Scientist: How does the starting antibody Fv sit on its target, the GGDEF domain of the Pseudomonas aeruginosa cyclic di-GMP phosphodiesterase PA2567? Numbering is sequential along each chain.

The target: GALTVIAADLLPLALLNTIIRTLGYPFSNDLMLEARDRIRAELPDFTLYKISPTRFGLLLPRQQQEETESVCLRLLRAFESPVVCRGIPIKANVGLGVLPLADDTLDGDQDWLRLVVSAADDARDRGVGWARYNPP

The starting design: VH: QVQLVQSGAEVKKPGASVKVSCKGSGYTFTDYYMHWVRQAPGQRLEWIGEIDPENKETKYNQKFKGRVTLTVDISASTAYMELSSLRSEDTAVYYCARGSGRSSVSGFSIWGQGTLVTVSS VL: DVVMTQSPLSLPVTPGEPASISCRSSQSLEHPLVNNPLNWYLQKPGQSPQLLIYGGEVRASGVPDRFSGSGSGTDFTLKISRVEAEDVGVYYCMQSLQAPHTFGQGTKVEIK

A model of the two together, with the target as the first chain:
């Protein structure tokens, strides 16, 4: 594997929908920007991608794959404190998924997203913070 | 630069009413809830109520049951608290305080200087 | 109404020493979206209250990092790691979970 993807899912979709309904869509956008800035501050040496409205991705090339657990633990710790958005301290509920890839690129490969998101959901559901994708 | 400036001290007799003003400056008045809090001499702080300046919705502490009215004049960036049927136990310093946004769940980050209201026979 | 109970009510300290103030609520302050709607204020002699901590642990703008908040549910603590002379005054906790928002009795911090 030449590449490892980490997906950070910041909050369940139901909570995002509650935020949009009660605080508005512009608030939800600002919340995600605050979360992005926090991830960038904690992990400045890694490229950060937005995968979906509540999810960010990190790419770890071959040279950095041994850092996977350390990166996951740093992300989890970074979100132990609330995300303050427009003066409102919002609780994050983070789940992290880890997926090693044989190819160095994520462009055009749609299946990897479903797998890494599944791992993130599993980690959150089991309360373990982060989990590697485990094929059945 | 963000300030809340209140009207001056007042002396009232029991049964009268008082109206305290609170002028906000240095921020967009309609973006933040305004709260009112009082402190009787030597006593704890006591929340009176809040008003959303944009839609003028209010919530009141039921302790003041029908005696308090909160209003705003958006064009003057000023909030008002009127307390009627005054009693001697209403003697206190009355504060206006700005919330952290259009939400009542966060703390009050900006406070007025306070207005002493004395109720004596 | 949610009753807020502080201890101690009087706290004499020597400058440079730590201080710790406890606040307990009569019901849980947990909220599905907002981190612990529990706030701490300092009222210095002759002044209006000033916000120190909101969301249980978030320092307000301009507040020195010697102030820290912790706790959850019904038990909350404010700590001052090294008390300074300008820290004297009365400290109040306040719940902002539901109306009426309610304050503790206050903790008077004085220099010995």
């Amino acid at each position: 594997g030449a590449l490892t993807v980490i997906a950070a899912d910041l909050l369940p979709l139901a909570l995002l929908n509650t935020i949009i309904r009660t605080l508005g869509y512009p608030f939800s956008n600002d919340l995600m920007l605050e979360a992005r800035d926090r991830i960038r501050a904690e992990l400045p040496d890694f490229t950060l991608y937005k995968i979906s409205p509540t999810r960010f991705g990190l790419l770890l090339p071959r040279q950095q794959q041994e850092e996977t657990e350390s990166v996951c633990l740093r992300l989890l710790r970074a979100f132990e404190s609330p995300v303050v958005c427009r003066g409102i301290p919002i609780k994050a509920n983070v789940g992290l998924g880890v997926l090693p890839l044989a190819d160095d690129t994520l462009d055009g490969d749609q299946d990897w997203l479903r797998l890494v998101v599944s791992a993130a959901d599993d980690a959150r559901d089991r309360g373990v913070g982060w989990a590697r994708y485990n094929p059945p | 630069q963000v300030q809340l400036v209140q009207s001056g001290a007042e002396v009232k007799k029991p049964g009268a009413s008082v109206k305290v003003s609170c002028k906000g400056s240095g921020y967009t008045f309609t973006d933040y809830y305004m709260h009112w809090v009082r402190q009787a001499p030597g006593q704890r702080l006591e929340w009176i109520g809040e008003i959303d300046p944009e839609n003028k919705e209010t919530k009141y502490n039921q302790k003041f049951k029908g005696r308090v009215t909160l209003t705003v004049d958006i064009s003057a960036s000023t909030a008002y608290m009127e307390l009627s049927s005054l009693r001697s136990e209403d003697t206190a310093v009355y504060y206006c305080a700005r919330g952290s946004g259009r939400s009542s769940v966060s703390g009050f980050s900006i406070w007025g200087q306070g207005t002493l209201v004395t109720v004596s026979s | 109404d949610v009753v807020m109970t502080q201890s101690p009510l009087s706290l004499p300290v020597t400058p440079g020493e730590p201080a710790s103030i406890s606040c307990r609520s009569s019901q849980s302050l947990e909220h599905p979206l907002v981190n612990n709607p529990l706030n701490w204020y300092l009222q210095k002699p002759g002044q209006s209250p000033q916000l120190l901590i909101y969301g249980g642990e978030v320092r307000a703008s301009g507040v020195p990092d010697r102030f820290s908040g912790s706790g959850s549910g019904t038990d909350f603590t404010l700590k001052i790691s090294r008390v300074e002379a300008e820290d004297v005054g009365v400290y109040y906790c306040m719940q902002s979970l539901q109306a009426p928002h309610t304050f503790g009795q206050g903790t008077k911090v004085e220099i010995k």

Colleague: Every structure and binding outcome here comes from computation rather than experiment. In CDR-L1, light Leu33 rests against the target's helical Leu15, Thr18 and Ile19, while the loop's backbone hydrogen-bonds to target Pro89 and Lys91. Light Tyr54, Glu57 and Val58 together cover target Pro82, Val84 and Pro89. Serines in heavy CDR-H3 meet target Gly87 and Ile88.

Scientist: Good or bad for binding: light L33I?

Colleague: Good, by prediction, and this candidate becomes the current lead. Isoleucine keeps target Thr18, Ile19 and the backbone bond to Lys91, but trades Leu15 for Ile90. Branching nearer the backbone may suit this space between helix and strand.

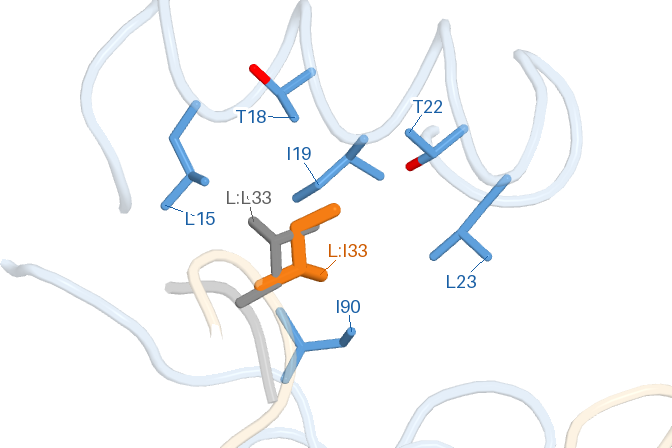
Light L33I, with the old side chain gray, the new one orange, and target residues including Leu15, Thr18, Ile19 and Ile90 blue. These views use one predicted model apiece and draw its polar contacts as dashes; the text follows the consensus of the predictions, so the two can differ.

Scientist: What is the expected binding outcome of heavy Y33F?

Colleague: Probably unchanged binding, so tyrosine stays. With or without its hydroxyl, this CDR-H1 ring makes no lasting target contact. Elsewhere, heavy Ser103 gains packing against target Ile88, while heavy Ser106 loses its hydrogen bond to target Gly87.

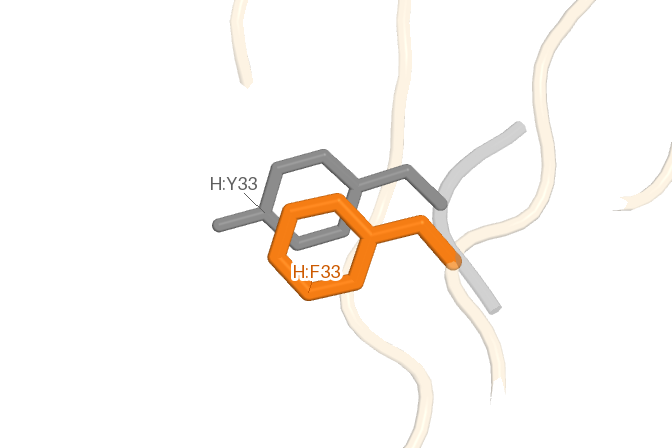
Heavy Y33F, with no target residue close enough to draw.

Scientist: Could light Y54L, G55W and E57W together cost the binder some of its grip?

Colleague: Yes, the predicted grip loosens greatly. In the current lead, light Tyr54 lies against target Val84 and Pro89, light Gly55 grazes that proline, and light Glu57 meets target Pro82. The candidate cannot be placed reliably. Two tryptophans may crowd this patch, but no single mutation can be blamed.

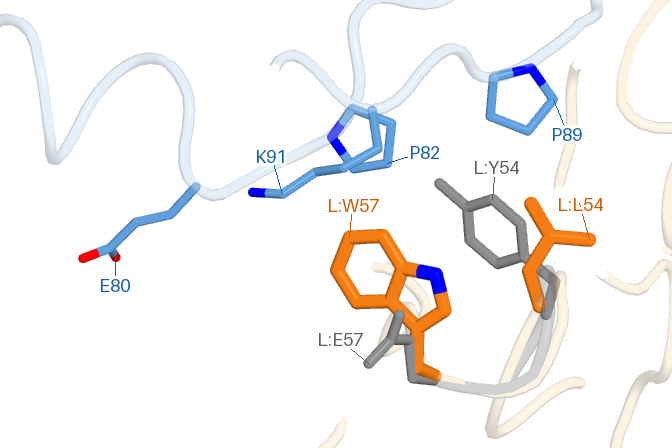
Light E57W and Y54L near target Glu80, Pro82, Pro89 and Lys91, with the old binder laid onto the new pose.

Scientist: Gain, loss or no change from light V34W?

Colleague: No change is predicted, so valine stays. It sits against target Pro89, whereas tryptophan only skims Pro89, Ile90 and Lys91. Light Ile33 also shifts from target Ile90 to Leu15. The larger side chain apparently finds little to fill.

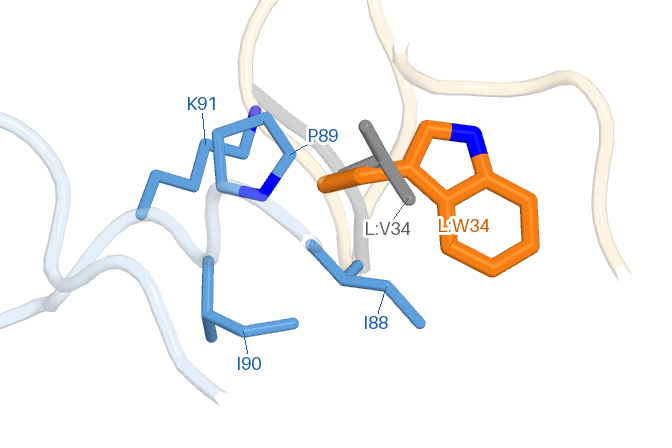
Light V34W beside target Ile88, Pro89, Ile90 and Lys91.

Scientist: How would light E57S change the interaction with the target?

Colleague: It likely wouldn't change it, according to the prediction, and glutamate stays. The shorter serine only brushes target Pro82, suggesting that glutamate's packing there matters little. Meanwhile, heavy Ser103 picks up target Ile88, and light Asn35 loses packing against target Pro89.

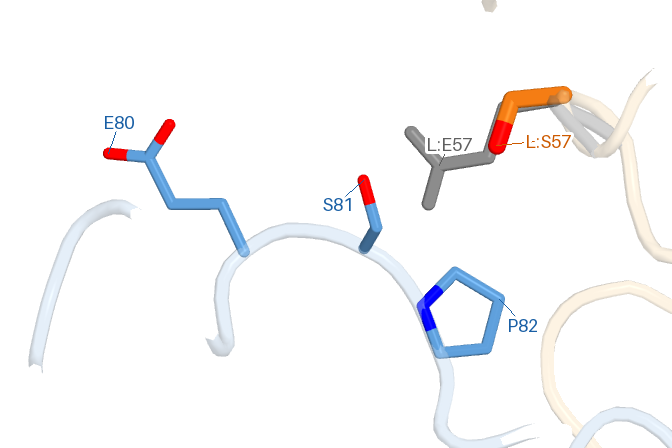
Light E57S beside target Glu80, Ser81 and Pro82.

Scientist: Good or bad for binding: heavy G101Y with heavy G107Q?

Colleague: Good, by a large predicted margin, making this the current lead. Neither CDR-H3 glycine holds onto the target. Now heavy Tyr101 lies against target Phe27 and Arg86 and hydrogen-bonds to the arginine, while heavy Gln107 bonds to the backbone of target Gly87 in place of heavy Ser106. Tyrosine's ring and hydroxyl plausibly suit that mixed aromatic and polar patch, though the two mutations share the credit.

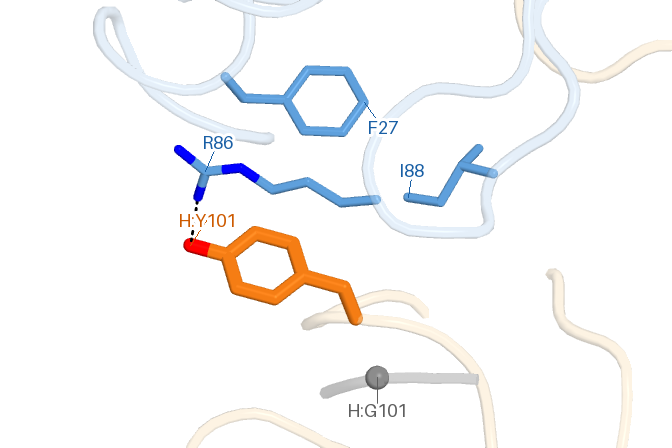
Heavy G101Y beside target Phe27, Arg86 and Ile88.

Scientist: What is the expected binding outcome of light E57H?

Colleague: Probably diminished binding, so the current lead stands. Histidine rests against target Pro82 just as glutamate does, and the contacts don't explain the drop. Losing the negative charge seems an insufficient reason, since serine is tolerated in the earlier candidate.

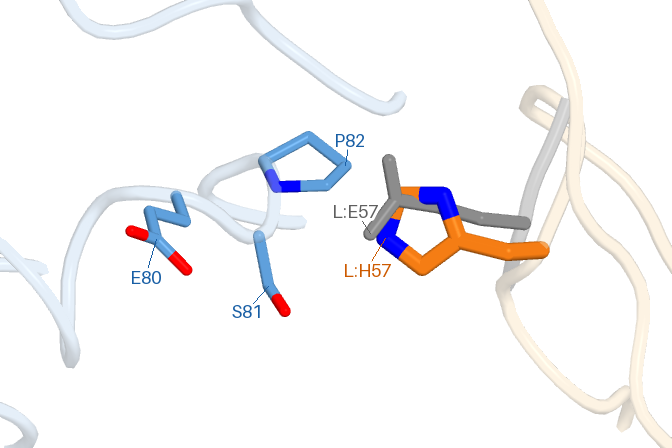
Light E57H beside target Glu80, Ser81 and Pro82.

Scientist: Could light P32E, E57W and V58D cost the binder some of its grip?

Colleague: Yes, the modelled grip loosens sharply, and no dependable arrangement emerges. Beforehand, light Pro32 grazes target Leu15 and Lys91, light Glu57 meets target Pro82, and light Val58 covers target Pro82 and Val84. Aspartate may be ill suited to that nonpolar surface, but tryptophan's bulk or a reshaped CDR-L1 could also matter.

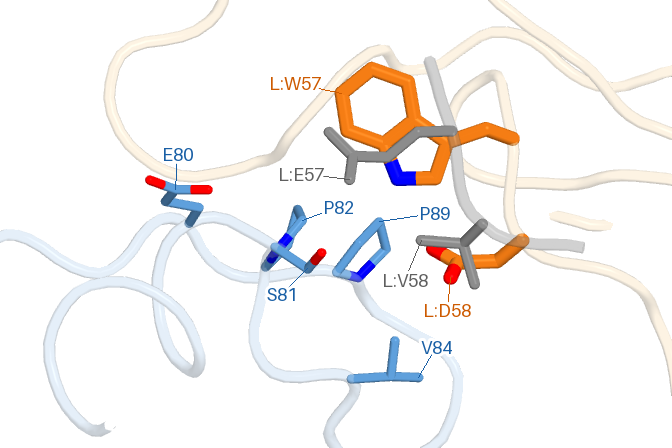
Light V58D and E57W near target Glu80, Ser81, Pro82, Val84 and Pro89.

Scientist: Gain, loss or no change from heavy S106T?

Colleague: A predicted loss, so serine stays. Neither residue keeps a target contact in this background, yet light His31 loses its backbone hydrogen bond to target Lys91. The added methyl group may act indirectly, by changing how the loops sit.

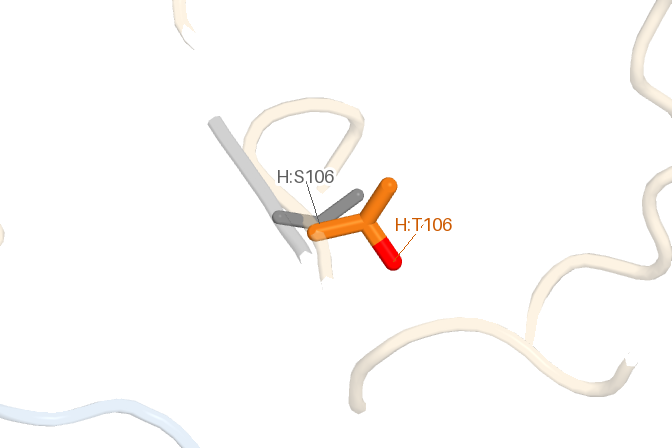
Heavy S106T, with no target residue close enough to draw.

Scientist: How would heavy S100Y with light V34W change the interaction?

Colleague: It would weaken it greatly, the prediction says. Heavy Ser100 only brushes target Gly87 and Ile88, while tyrosine presses against Ile88 and Pro89. Light Trp34 trades target Pro89 for Leu23, Ile88 and Ile90, and light Pro32 settles against target Leu15. However, heavy Tyr101 loses its packing with target Arg86, heavy Gln107 its bond to target Gly87, and light Tyr54 its contact with target Val84. Since light V34W alone is neutral in an earlier background, the tyrosine or the combined bulk may be displacing more useful contacts.

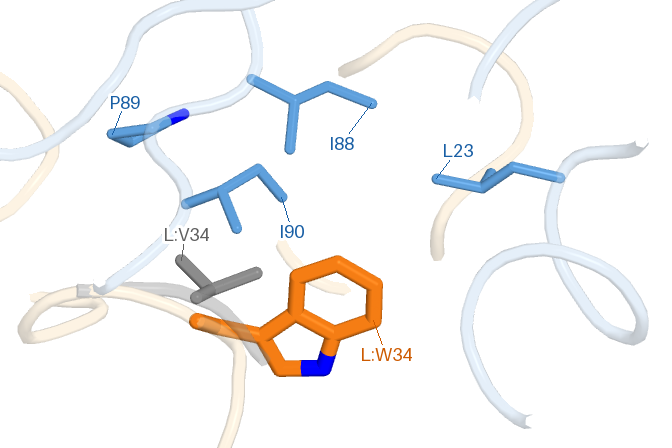
Light V34W beside target Leu23, Ile88, Pro89 and Ile90.

Scientist: Good or bad for binding: heavy Q107K?

Colleague: Bad, as computed, so it is dropped. Lysine keeps the hydrogen bond to the backbone of target Gly87, but light Tyr54 slips off target Val84. A charged group may be costlier to bury here than a neutral amide.

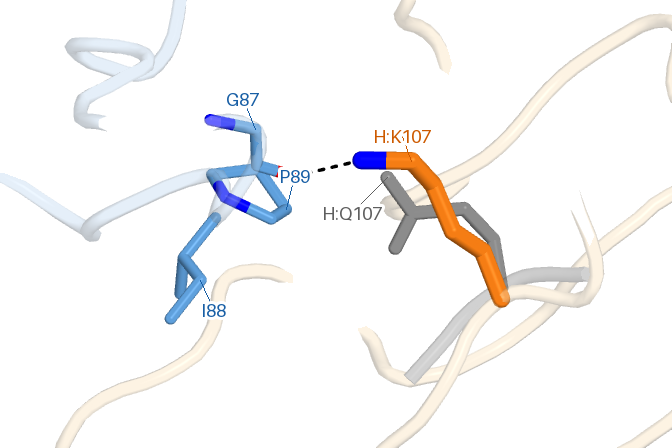
Heavy Q107K beside target Gly87, Ile88 and Pro89.

Scientist: What is the expected binding outcome of heavy S103M, heavy Q107Y and light P32A?

Colleague: Probably slightly improved binding, and all three enter the current lead. Heavy Met103 reaches target Leu23 and Ile88, where serine only skims the latter. Heavy Tyr107 keeps the bond to target Gly87 and also leans on it. Light Ala32 still grazes target Leu15, and light Ile33 adds target Thr22. Against that, light His31 and Ile33 lose their backbone bonds to target Lys91, and light Tyr54 leaves target Val84. Added nonpolar contact may narrowly outweigh those losses, with no mutation's share isolated.

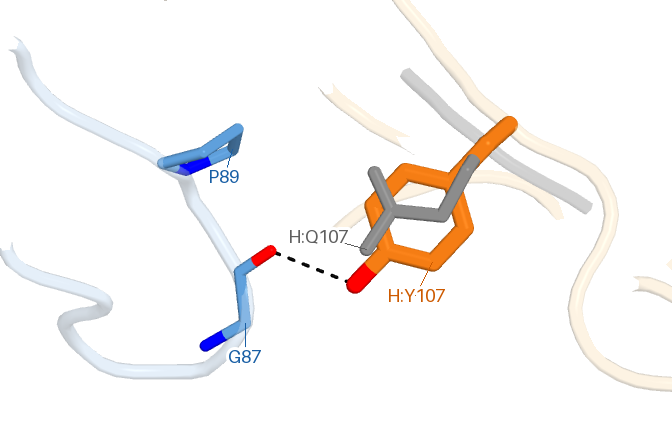
Heavy Q107Y beside target Gly87 and Pro89.

Scientist: Could light A32I, I33L and G55L cost the binder some of its grip?

Colleague: Yes, the predicted grip becomes far looser, and the placement is too uncertain to read contacts from. In the current lead, light Ile33 nestles among target Thr18, Ile19, Thr22 and Ile90, while light Ala32 and Gly55 skim target Leu15 and Pro89, respectively. This candidate undoes a favorable mutation and enlarges two small residues that may lack room to grow.

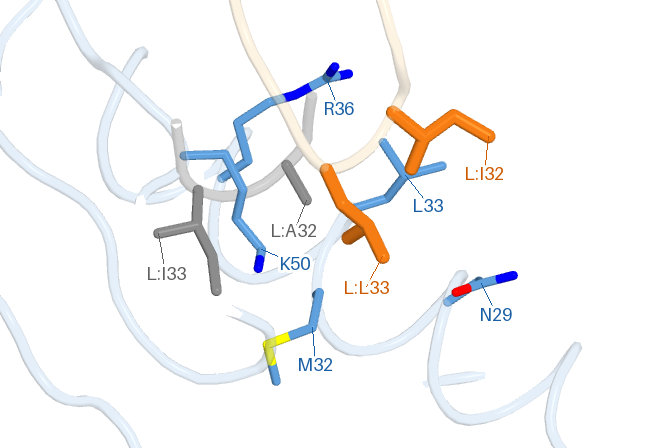
Light I33L and A32I near target Asn29, Met32, Leu33, Arg36 and Lys50, with the old binder laid onto the new pose.

Scientist: Gain, loss or no change from heavy M34I, M103T and V105G?

Colleague: A large predicted loss. Heavy positions 34 and 105 have no stable target contact before or after, while heavy Thr103 gives up methionine's hold on target Leu23 and Ile88. Heavy Tyr101 also loses target Ile88, and light Ile33 loses target Thr22 and Ile90. Target Lys91 gains a salt bridge with light Glu30 and backbone bonds from light His31 and Ile33, apparently without compensating. Lost hydrophobic packing is a plausible cause, though the other two mutations could alter loop shape.

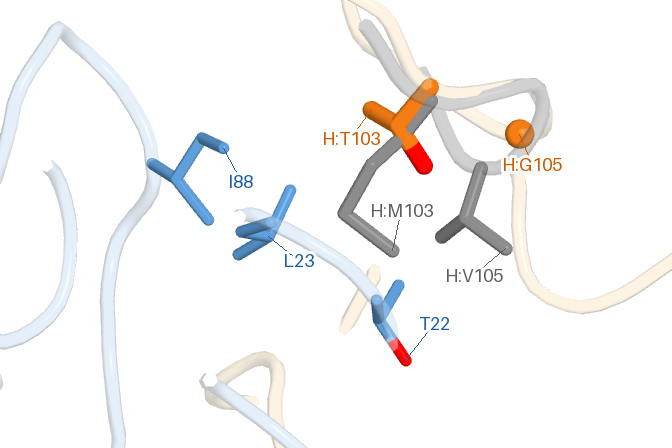
Heavy M103T and V105G near target Thr22, Leu23 and Ile88.

Scientist: How would light N35M change the interaction with the target?

Colleague: It is predicted to weaken it, so asparagine stays. Methionine retains target Pro82, Lys91 and the backbone bond with Pro89, but no longer packs against Pro89. Light Ile33 also loses target Ile90. The compact asparagine may seat the loop better along the strand.

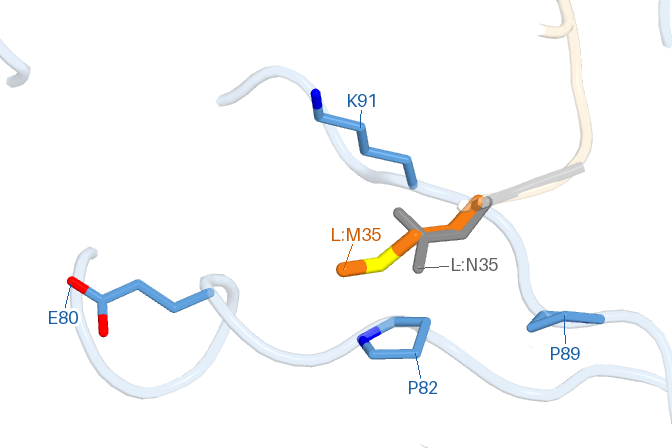
Light N35M beside target Glu80, Pro82, Pro89 and Lys91.

Scientist: Which candidate is best overall?

Colleague: The one carrying heavy G101Y, S103M and G107Y with light P32A and L33I. Its predicted binding is far better than the starting design's, with moderate confidence in the modelled interface.

Its sequence: VH: QVQLVQSGAEVKKPGASVKVSCKGSGYTFTDYYMHWVRQAPGQRLEWIGEIDPENKETKYNQKFKGRVTLTVDISASTAYMELSSLRSEDTAVYYCARGSYRMSVSYFSIWGQGTLVTVSS VL: DVVMTQSPLSLPVTPGEPASISCRSSQSLEHAIVNNPLNWYLQKPGQSPQLLIYGGEVRASGVPDRFSGSGSGTDFTLKISRVEAEDVGVYYCMQSLQAPHTFGQGTKVEIK

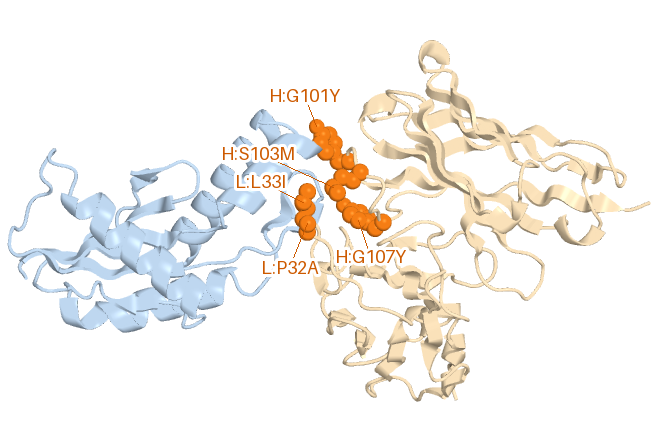
The whole final complex, with the target pale blue, the binder pale orange and side chains that differ from the start as orange spheres.

Scientist: What does this target want from a binder?

Colleague: The predictions favor nonpolar cover where its helical face meets the Ile88 to Ile90 strand, supported by hydrogen bonds to its backbone. On the heavy chain, that means tyrosine at 101 against target Phe27, Arg86 and Ile88, a long hydrophobic side chain at 103 for target Leu23 and Ile88, and an uncharged hydrogen-bonding residue at 107 for target Gly87. Those preferences rest mostly on grouped mutations.

On the light chain, they favor isoleucine at 33 between helix and strand and asparagine at 35 beside target Pro89, with light Tyr54 and Val58 retained over target Pro89, Pro82 and Val84. They disfavor lysine at heavy 107, threonine at heavy 106, methionine at light 35 and histidine at light 57. Combinations that load CDR-L2 with bulk, or put large rings at both heavy 100 and light 34, are predicted to fare especially poorly.